The target was a 2,3-phosphodiesterase domain protein from Bacillaceae, possibly represented here by only one of its domains. Its site was a surface of strands and adjoining loops, with aromatic and aliphatic side chains set among polar groups.

Target sequence: MELKKGQIGRLTVQKPINLWKRTKDGRLVFVRVLKPGEVYRVYGYDARFGGQYAVGGGYYVTDIDTHIRYETPSKEKLKLVNGE

Starting minibinder of 94 residues: EKLSSIEILKKLTKKVLKKIDEKDKVHVEVILKYKDKNGKKRSKYIQESSKKDVKSSLKNLEKSFKGKGTLISFNALIVDNGEFSAENLSLKED

This is the structural model for those sequences.
């Protein structure tokens, strides 16, 4: 996996799960149902709304372990991306 | 002593059902997190795109939860197709 700056992990969709977008005023807008096999870089985590992974661009994926697999990168990969 | 976890869940699901009855078309996501009898954190998840399916899934959620443990959190994100943004009905916020 090629990491991008600010990335803290990666999620792989295992079962159908919602993709959300946040508006500037903090509301959630439903985007679509993600399909098994889709992969997203994760840039953050938010505990609101039952828990959500930030996948960039103001998009969020529900944190439910029966439906997604979340992986963190190794220390070595984080150092390469962040210039350490 | 206040309400048990199952009594709280029944009240929350009733509120969700009341809310969706006001709407024409819905998409609903429910995240239930609980601590089982052994102290392990567990989750249940509902995602439905019709009022009929939401009602059925919430009924099954109540049945499957009975005697399972202690409710940690409940979040129902309710999208009305006419309004686009989600309402959040949660344990902390009515």
């Amino acid at each position: 996996m090629e990491l991008k700056k600010g990335q803290i992990g990666r999620l792989t969709v295992q079962k159908p799960i919602n993709l959300w977008k946040r508006t500037k005023d903090g509301r959630l807008v439903f985007v679509r149902v993600l399909k098994p096999g889709e992969v997203y870089r994760v840039y953050g985590y938010d505990a609101r709304f039952g828990g959500q992974y930030a996948v960039g661009g103001g998009y969020y994926v529900t944190d439910i372990d029966t439906h997604i697999r979340y992986e963190t990168p190794s220390k070595e990969k984080l150092k390469l991306v962040n210039g350490e | 002593e206040k309400l048990s976890s199952i009594e709280i869940l029944k009240k929350l699901t009733k509120k969700v059902l009341k809310k969706i009855d006001e709407k024409d078309k819905v998409h609903v996501e429910v995240i239930l997190k609980y601590k089982d009898k052994n102290g392990k954190k567990r989750s249940k998840y509902i995602q439905e795109s019709s009022k009929k399916d939401v009602k059925s899934s919430l009924k099954n959620l109540e049945k499957s939860f009975k005697g399972k443990g202690t409710l940690i959190s409940f979040n129902a994100l309710i999208v009305d197709n006419g309004e686009f943004s989600a309402e959040n009905l949660s344990l902390k916020e009515d």

Every structure and every effect on binding described here came from computation, not experiment. The binder laid four strands against a site that included target N18, W20, L28, F30, F49, G50, T62 and I64. Each variant was made from the best design so far, called the baseline, and compared with it. All edits were in the binder.

The E29K/K44E variant reversed two charges. E29, in the first strand, had hydrogen-bonded to target N18, W20 and T62, while K44, in the second, had only grazed target I64. Predicted affinity fell sharply, and the edits were discarded. No reliable bound arrangement emerged. Lysine cannot accept hydrogen bonds as a carboxylate does, which made E29K the likelier cause, although the edits were not tested separately.

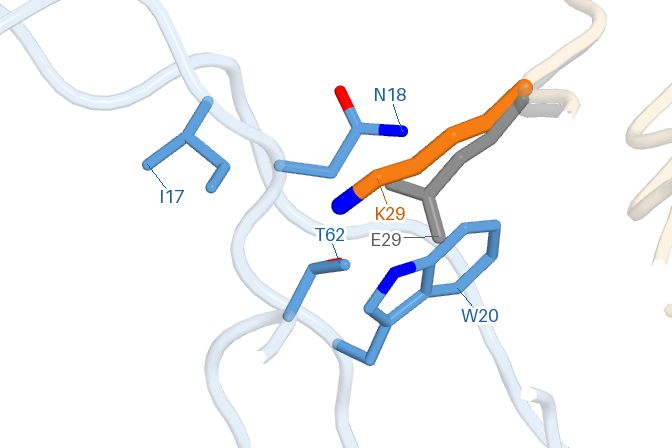
E29K, with the variant laid onto the earlier pose, showing the old side chain in gray, the new one in orange and target I17, N18, W20 and T62 in blue. Each close-up shows one of several predicted models, with close polar atoms joined by dashes; the discussion ignores those that don't recur across predictions.

I31L exchanged a first-strand isoleucine, which had rested against target T62, for its isomer. The variant was a far poorer predicted binder and was dropped. It could not be placed on the target with confidence, so no contacts explained the loss. Isoleucine branches nearer the backbone than leucine does, a shape that may have better suited both the strand and the space beside target T62.

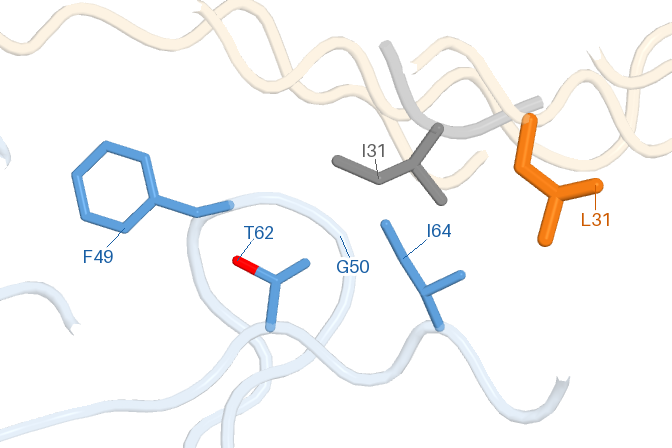
I31L near target F49, G50, T62 and I64.

In E83K/F84G, the edits fell on a loop glutamate with no persistent target contact and a fourth-strand phenylalanine that had brushed target L28, V29 and F30. Predicted affinity increased, and both edits entered the baseline. K83 and G84 engaged the target no more than their predecessors had. Elsewhere, binder K33 gained a salt bridge to target D63 and a hydrogen bond to its backbone, and binder Y45 reached target I17, while binder V79 left target F30. Removing a bulky, little-used ring may have let the strands settle differently, but the charge reversal could also have contributed.

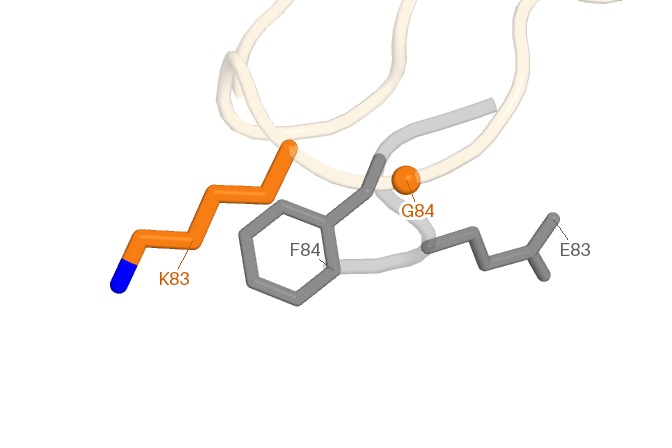
E83K/F84G, with no target residue near enough to be drawn.

Y45S removed a second-strand tyrosine that had lain against target I17, I64 and H67 and hydrogen-bonded to the backbone of target N18. The edit was predicted to be severely damaging, and tyrosine stayed. Serine touched only target I64, and binder K33 lost its links to target D63. Although serine also carries a hydroxyl, it was probably too short to cover the surface that the ring had spanned.

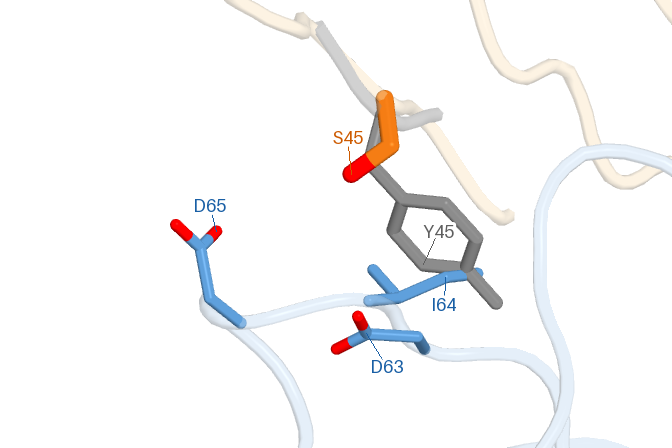
Y45S beside target D63, I64 and D65, with the old binder laid onto the new pose.

K33R/L89I combined two conservative edits. K33, in the first strand, had hydrogen-bonded to the backbones of target G50 and D63 and formed a salt bridge with the latter; L89, in the fourth, had made no lasting contact. This variant was predicted to bind better and became the baseline. R33 kept the backbone hydrogen bonds without the salt bridge, and I89 stayed out of the interface. Binder V79 regained target F30, though some packing against target N18 and V33 was lost. Arginine's longer reach and broad donor group may have suited the backbone carbonyls, but this variant alone could not assign the credit.

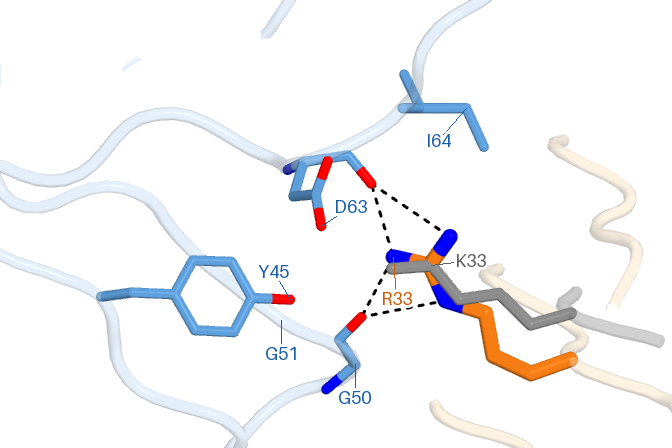
K33R among target Y45, G50, G51, D63 and I64.

N75D placed a negative charge in the third strand, where asparagine had sat against target F49 and G50. Predicted affinity was essentially unchanged, and the baseline kept N75. Aspartate preserved the packing and added a hydrogen bond to the backbone of target G50, while binder S85 lost one to target R27. The gain and the loss may have offset each other.

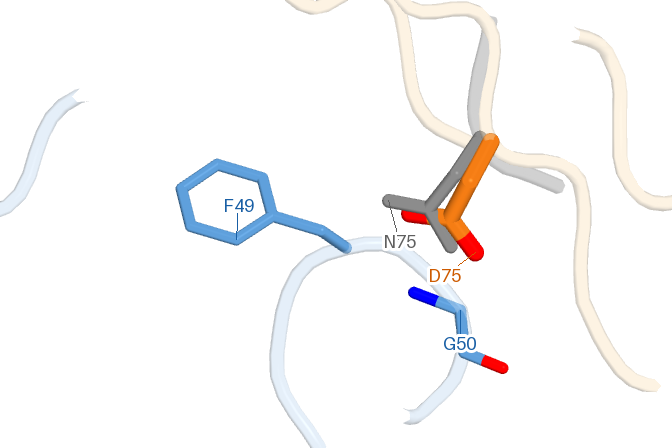
N75D next to target F49 and G50.

E1Q/L77I altered the N-terminal residue, which had no regular partner on the target, and a third-strand leucine nestled against target W20, L28 and F49. Predicted affinity decreased, and neither edit was kept. I77 still met target W20 and F49 but no longer L28. Despite some new contacts elsewhere, binder H27 and E29 also lost their hydrogen bonds to target N18. The altered branching at position 77 plausibly shifted the fit, although a contribution from E1Q was not excluded.

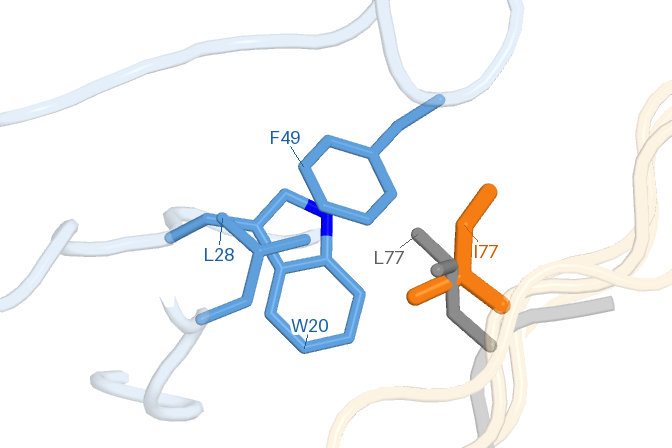
L77I with target W20, L28 and F49.

R33K returned lysine to the position where arginine had hydrogen-bonded to the backbones of target G50 and D63, leaving I89 in place. The result was a poorer predicted binder, so R33 remained. Lysine bonded to the same backbones and restored the salt bridge to target D63, but binder E29, N75 and S85 lost interactions with target T62, G50 and R27, respectively. This single edit isolated a preference for arginine, perhaps because it supported a better overall fit that outweighed the salt bridge.

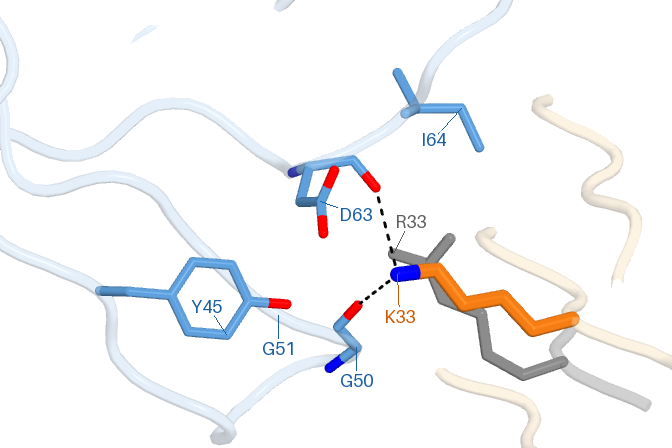
R33K among target Y45, G50, G51, D63 and I64.

E29W/N75R enlarged two interface residues: the glutamate bonded to target N18, W20 and T62, and the asparagine lying on target F49 and G50. The variant was predicted to bind much worse and was set aside. Modelling yielded no dependable complex. Tryptophan could not reproduce the carboxylate's hydrogen bonds, and either large side chain might have crowded the interface.

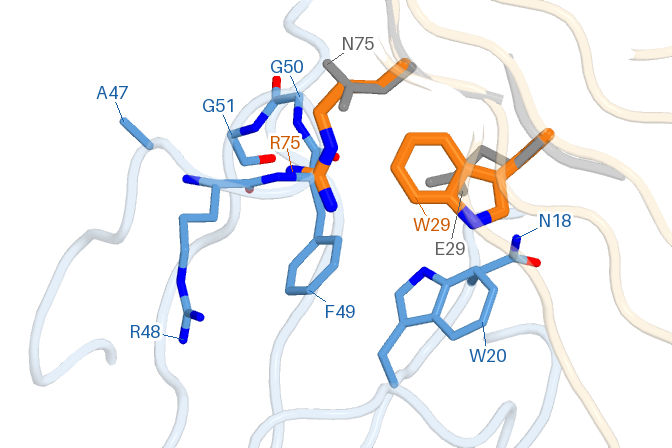
E29W/N75R, with the variant laid onto the earlier pose, near target N18, W20, R48, F49 and G50.

E29R/L77F put a cation in place of the same hydrogen-bonding glutamate, and a ring in place of the leucine contacting target W20, L28 and F49. A large decrease in predicted affinity followed, leaving the baseline as it was. The binding mode was too uncertain for contacts to be assigned. Arginine offered donors where an acceptor had been, and phenylalanine may have been too bulky; either could have been responsible.

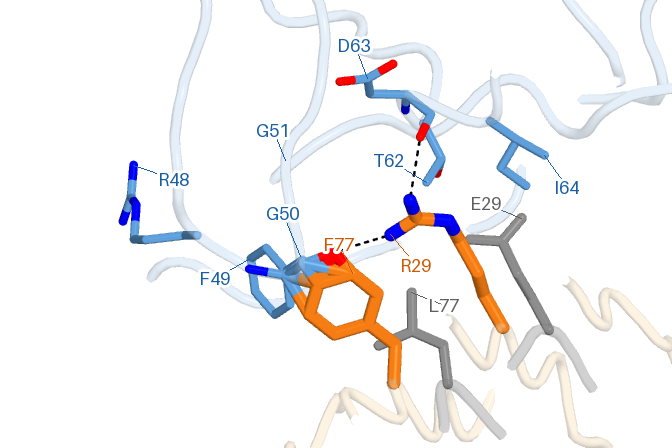
E29R/L77F with target F49, G50, T62, D63 and I64.

V79F/A86Y introduced aromatic rings into the third and fourth strands. V79 had touched target W20 and F30, while A86 had touched target W20 and shared a main-chain hydrogen bond with target L28. The pair was predicted to be tolerated, with no clear gain, and was not carried forward. F79 added contact with target V29, and Y86 traded the alanine's interactions for packing against target R27, L28 and F49. Binder Q47 and S85 lost hydrogen bonds to target N18 and R27, respectively. This region apparently had room for rings, but the polar losses may have cancelled the added packing.

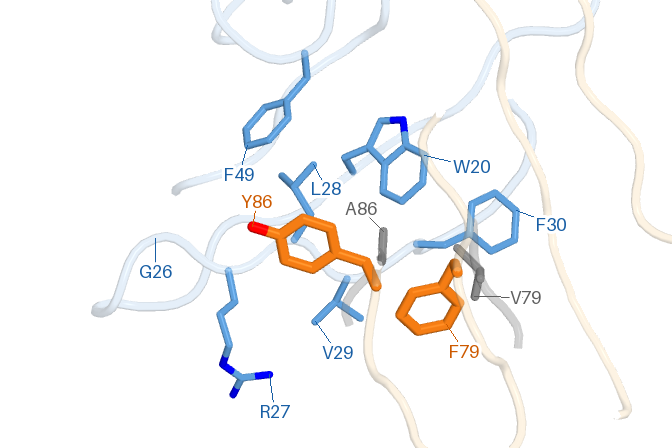
V79F/A86Y alongside target W20, R27, L28, V29, F30 and F49.

R33M/L77Y replaced the arginine bonded to the backbones of target G50 and D63, together with the leucine seated on target W20, L28 and F49. Predicted affinity fell steeply, and both edits were rejected. No trustworthy placement was obtained. Methionine lacks arginine's donor groups, and tyrosine may have overfilled the leucine's space, but their effects could not be separated.

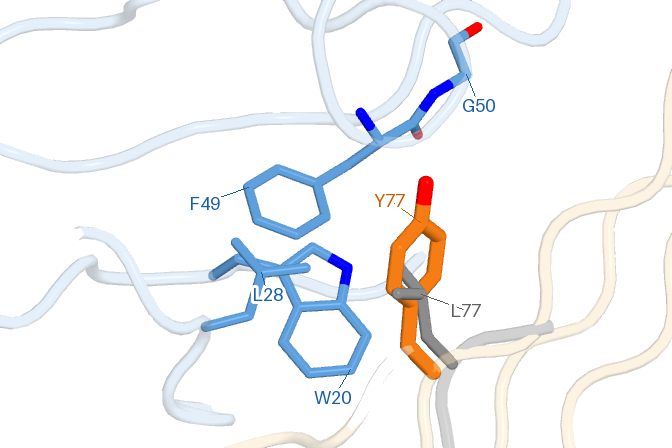
L77Y near target W20, L28, F49 and G50.

N75T/S85P changed the asparagine against target F49 and G50, and a fourth-strand serine that had both touched and hydrogen-bonded to target R27. The variant was predicted to bind about as well as the baseline, which was retained. T75 and P85 preserved the packing, while the hydrogen bond disappeared. That bond therefore seemed of limited importance, and position 75 appeared to accept another small polar residue.

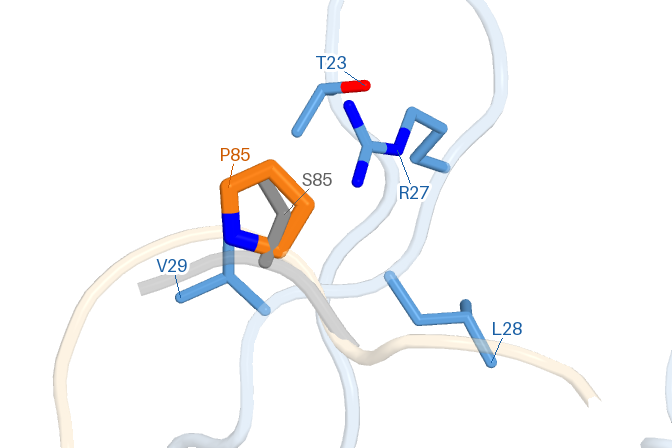
S85P beside target T23, R27, L28 and V29.

A86F, made alone, replaced the alanine that had contacted target W20 and paired with the main chain of target L28. Predicted affinity rose, and F86 joined the baseline. The ring gave up those interactions to lie against target R27, L28 and F49. Binder E29 shifted its hydrogen bond with target N18 to that residue's backbone, and binder H27 lost its own bond there. Burial of more nonpolar surface probably supplied the gain. Tyrosine had reached the same partners without a net benefit, which might have reflected either its hydroxyl or the accompanying V79F.

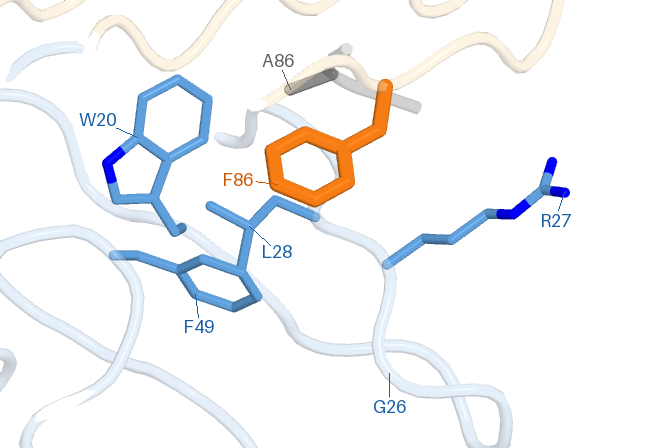
A86F with target W20, G26, R27, L28 and F49.

H27Y/E29L edited two first-strand residues. H27 had leaned on target F30, and E29 had hydrogen-bonded to target W20, T62 and the N18 backbone. The combination was predicted to be highly damaging and was not adopted. The model did not settle on a credible complex. Leucine would have left the glutamate's polar partners unsatisfied, an explanation consistent with the other replacements of E29, although H27Y may have added to the loss.

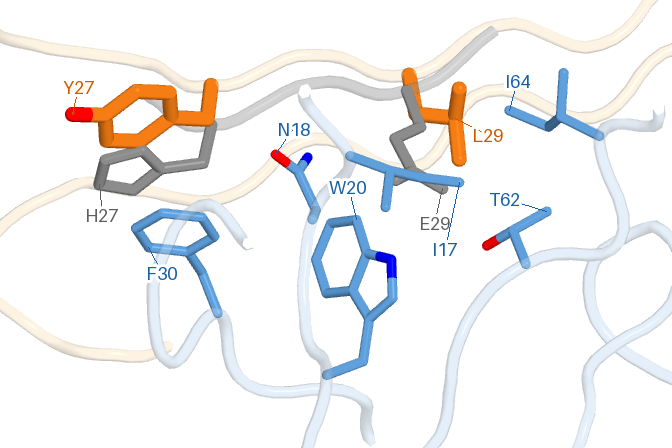
H27Y/E29L near target I17, N18, W20, F30, T62 and I64.

Y45S was applied to the baseline now carrying R33, F86 and I89, in which the tyrosine had covered target I17, I64 and H67. This variant was a much poorer predicted binder, and Y45 was retained. Serine again reached only target I64, and renewed hydrogen bonds from binder H27 and E29 to target N18 did not compensate. A large loss in both backgrounds suggested that the ring's packing was its main contribution.

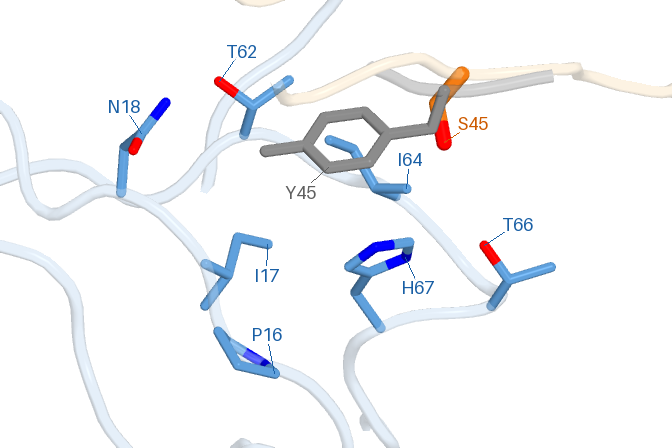
Y45S with target P16, I17, N18, T62, I64, T66 and H67.

The best design overall carried K33R/E83K/F84G/A86F/L89I. It was predicted to bind far better than the starting minibinder, and its interface was modelled with confidence.

Final sequence: EKLSSIEILKKLTKKVLKKIDEKDKVHVEVILRYKDKNGKKRSKYIQESSKKDVKSSLKNLEKSFKGKGTLISFNALIVDNGKGSFENISLKED

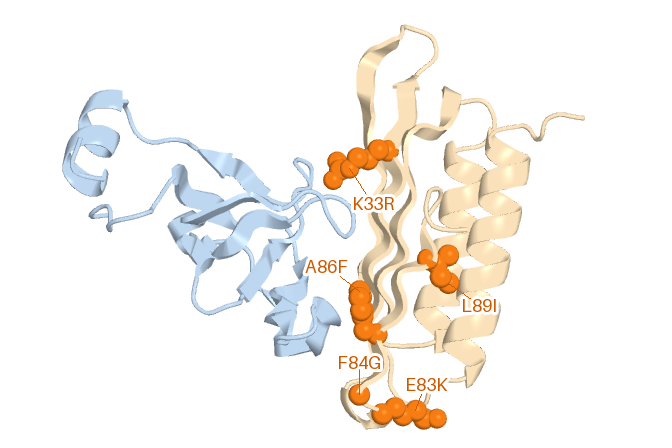
The final complex, with the target in pale blue, the binder in pale orange and side chains that differ from the start as orange spheres.

Taken together, the predictions favored a sheet that combined polar anchors with closely fitted nonpolar side chains. Single edits supported tyrosine at binder position 45 against target I17, I64 and H67; isoleucine at 31 against target T62; arginine at 33 for the backbones of target G50 and D63; and phenylalanine at 86 against target R27, L28 and F49. Glutamate at 29, bonded to target N18, W20 and T62, and leucine at 77, against target W20 and F49, also appeared important, though neither was ever edited alone. Position 75 accepted small polar or acidic residues, and proline at 85 and phenylalanine at 79 were tolerated in the pairs tried. The predictions disfavored shrinking Y45 to serine, and variants with a basic or hydrophobic residue at 29, an aromatic ring at 77, or even a swap between leucine and isoleucine at 31 or 77.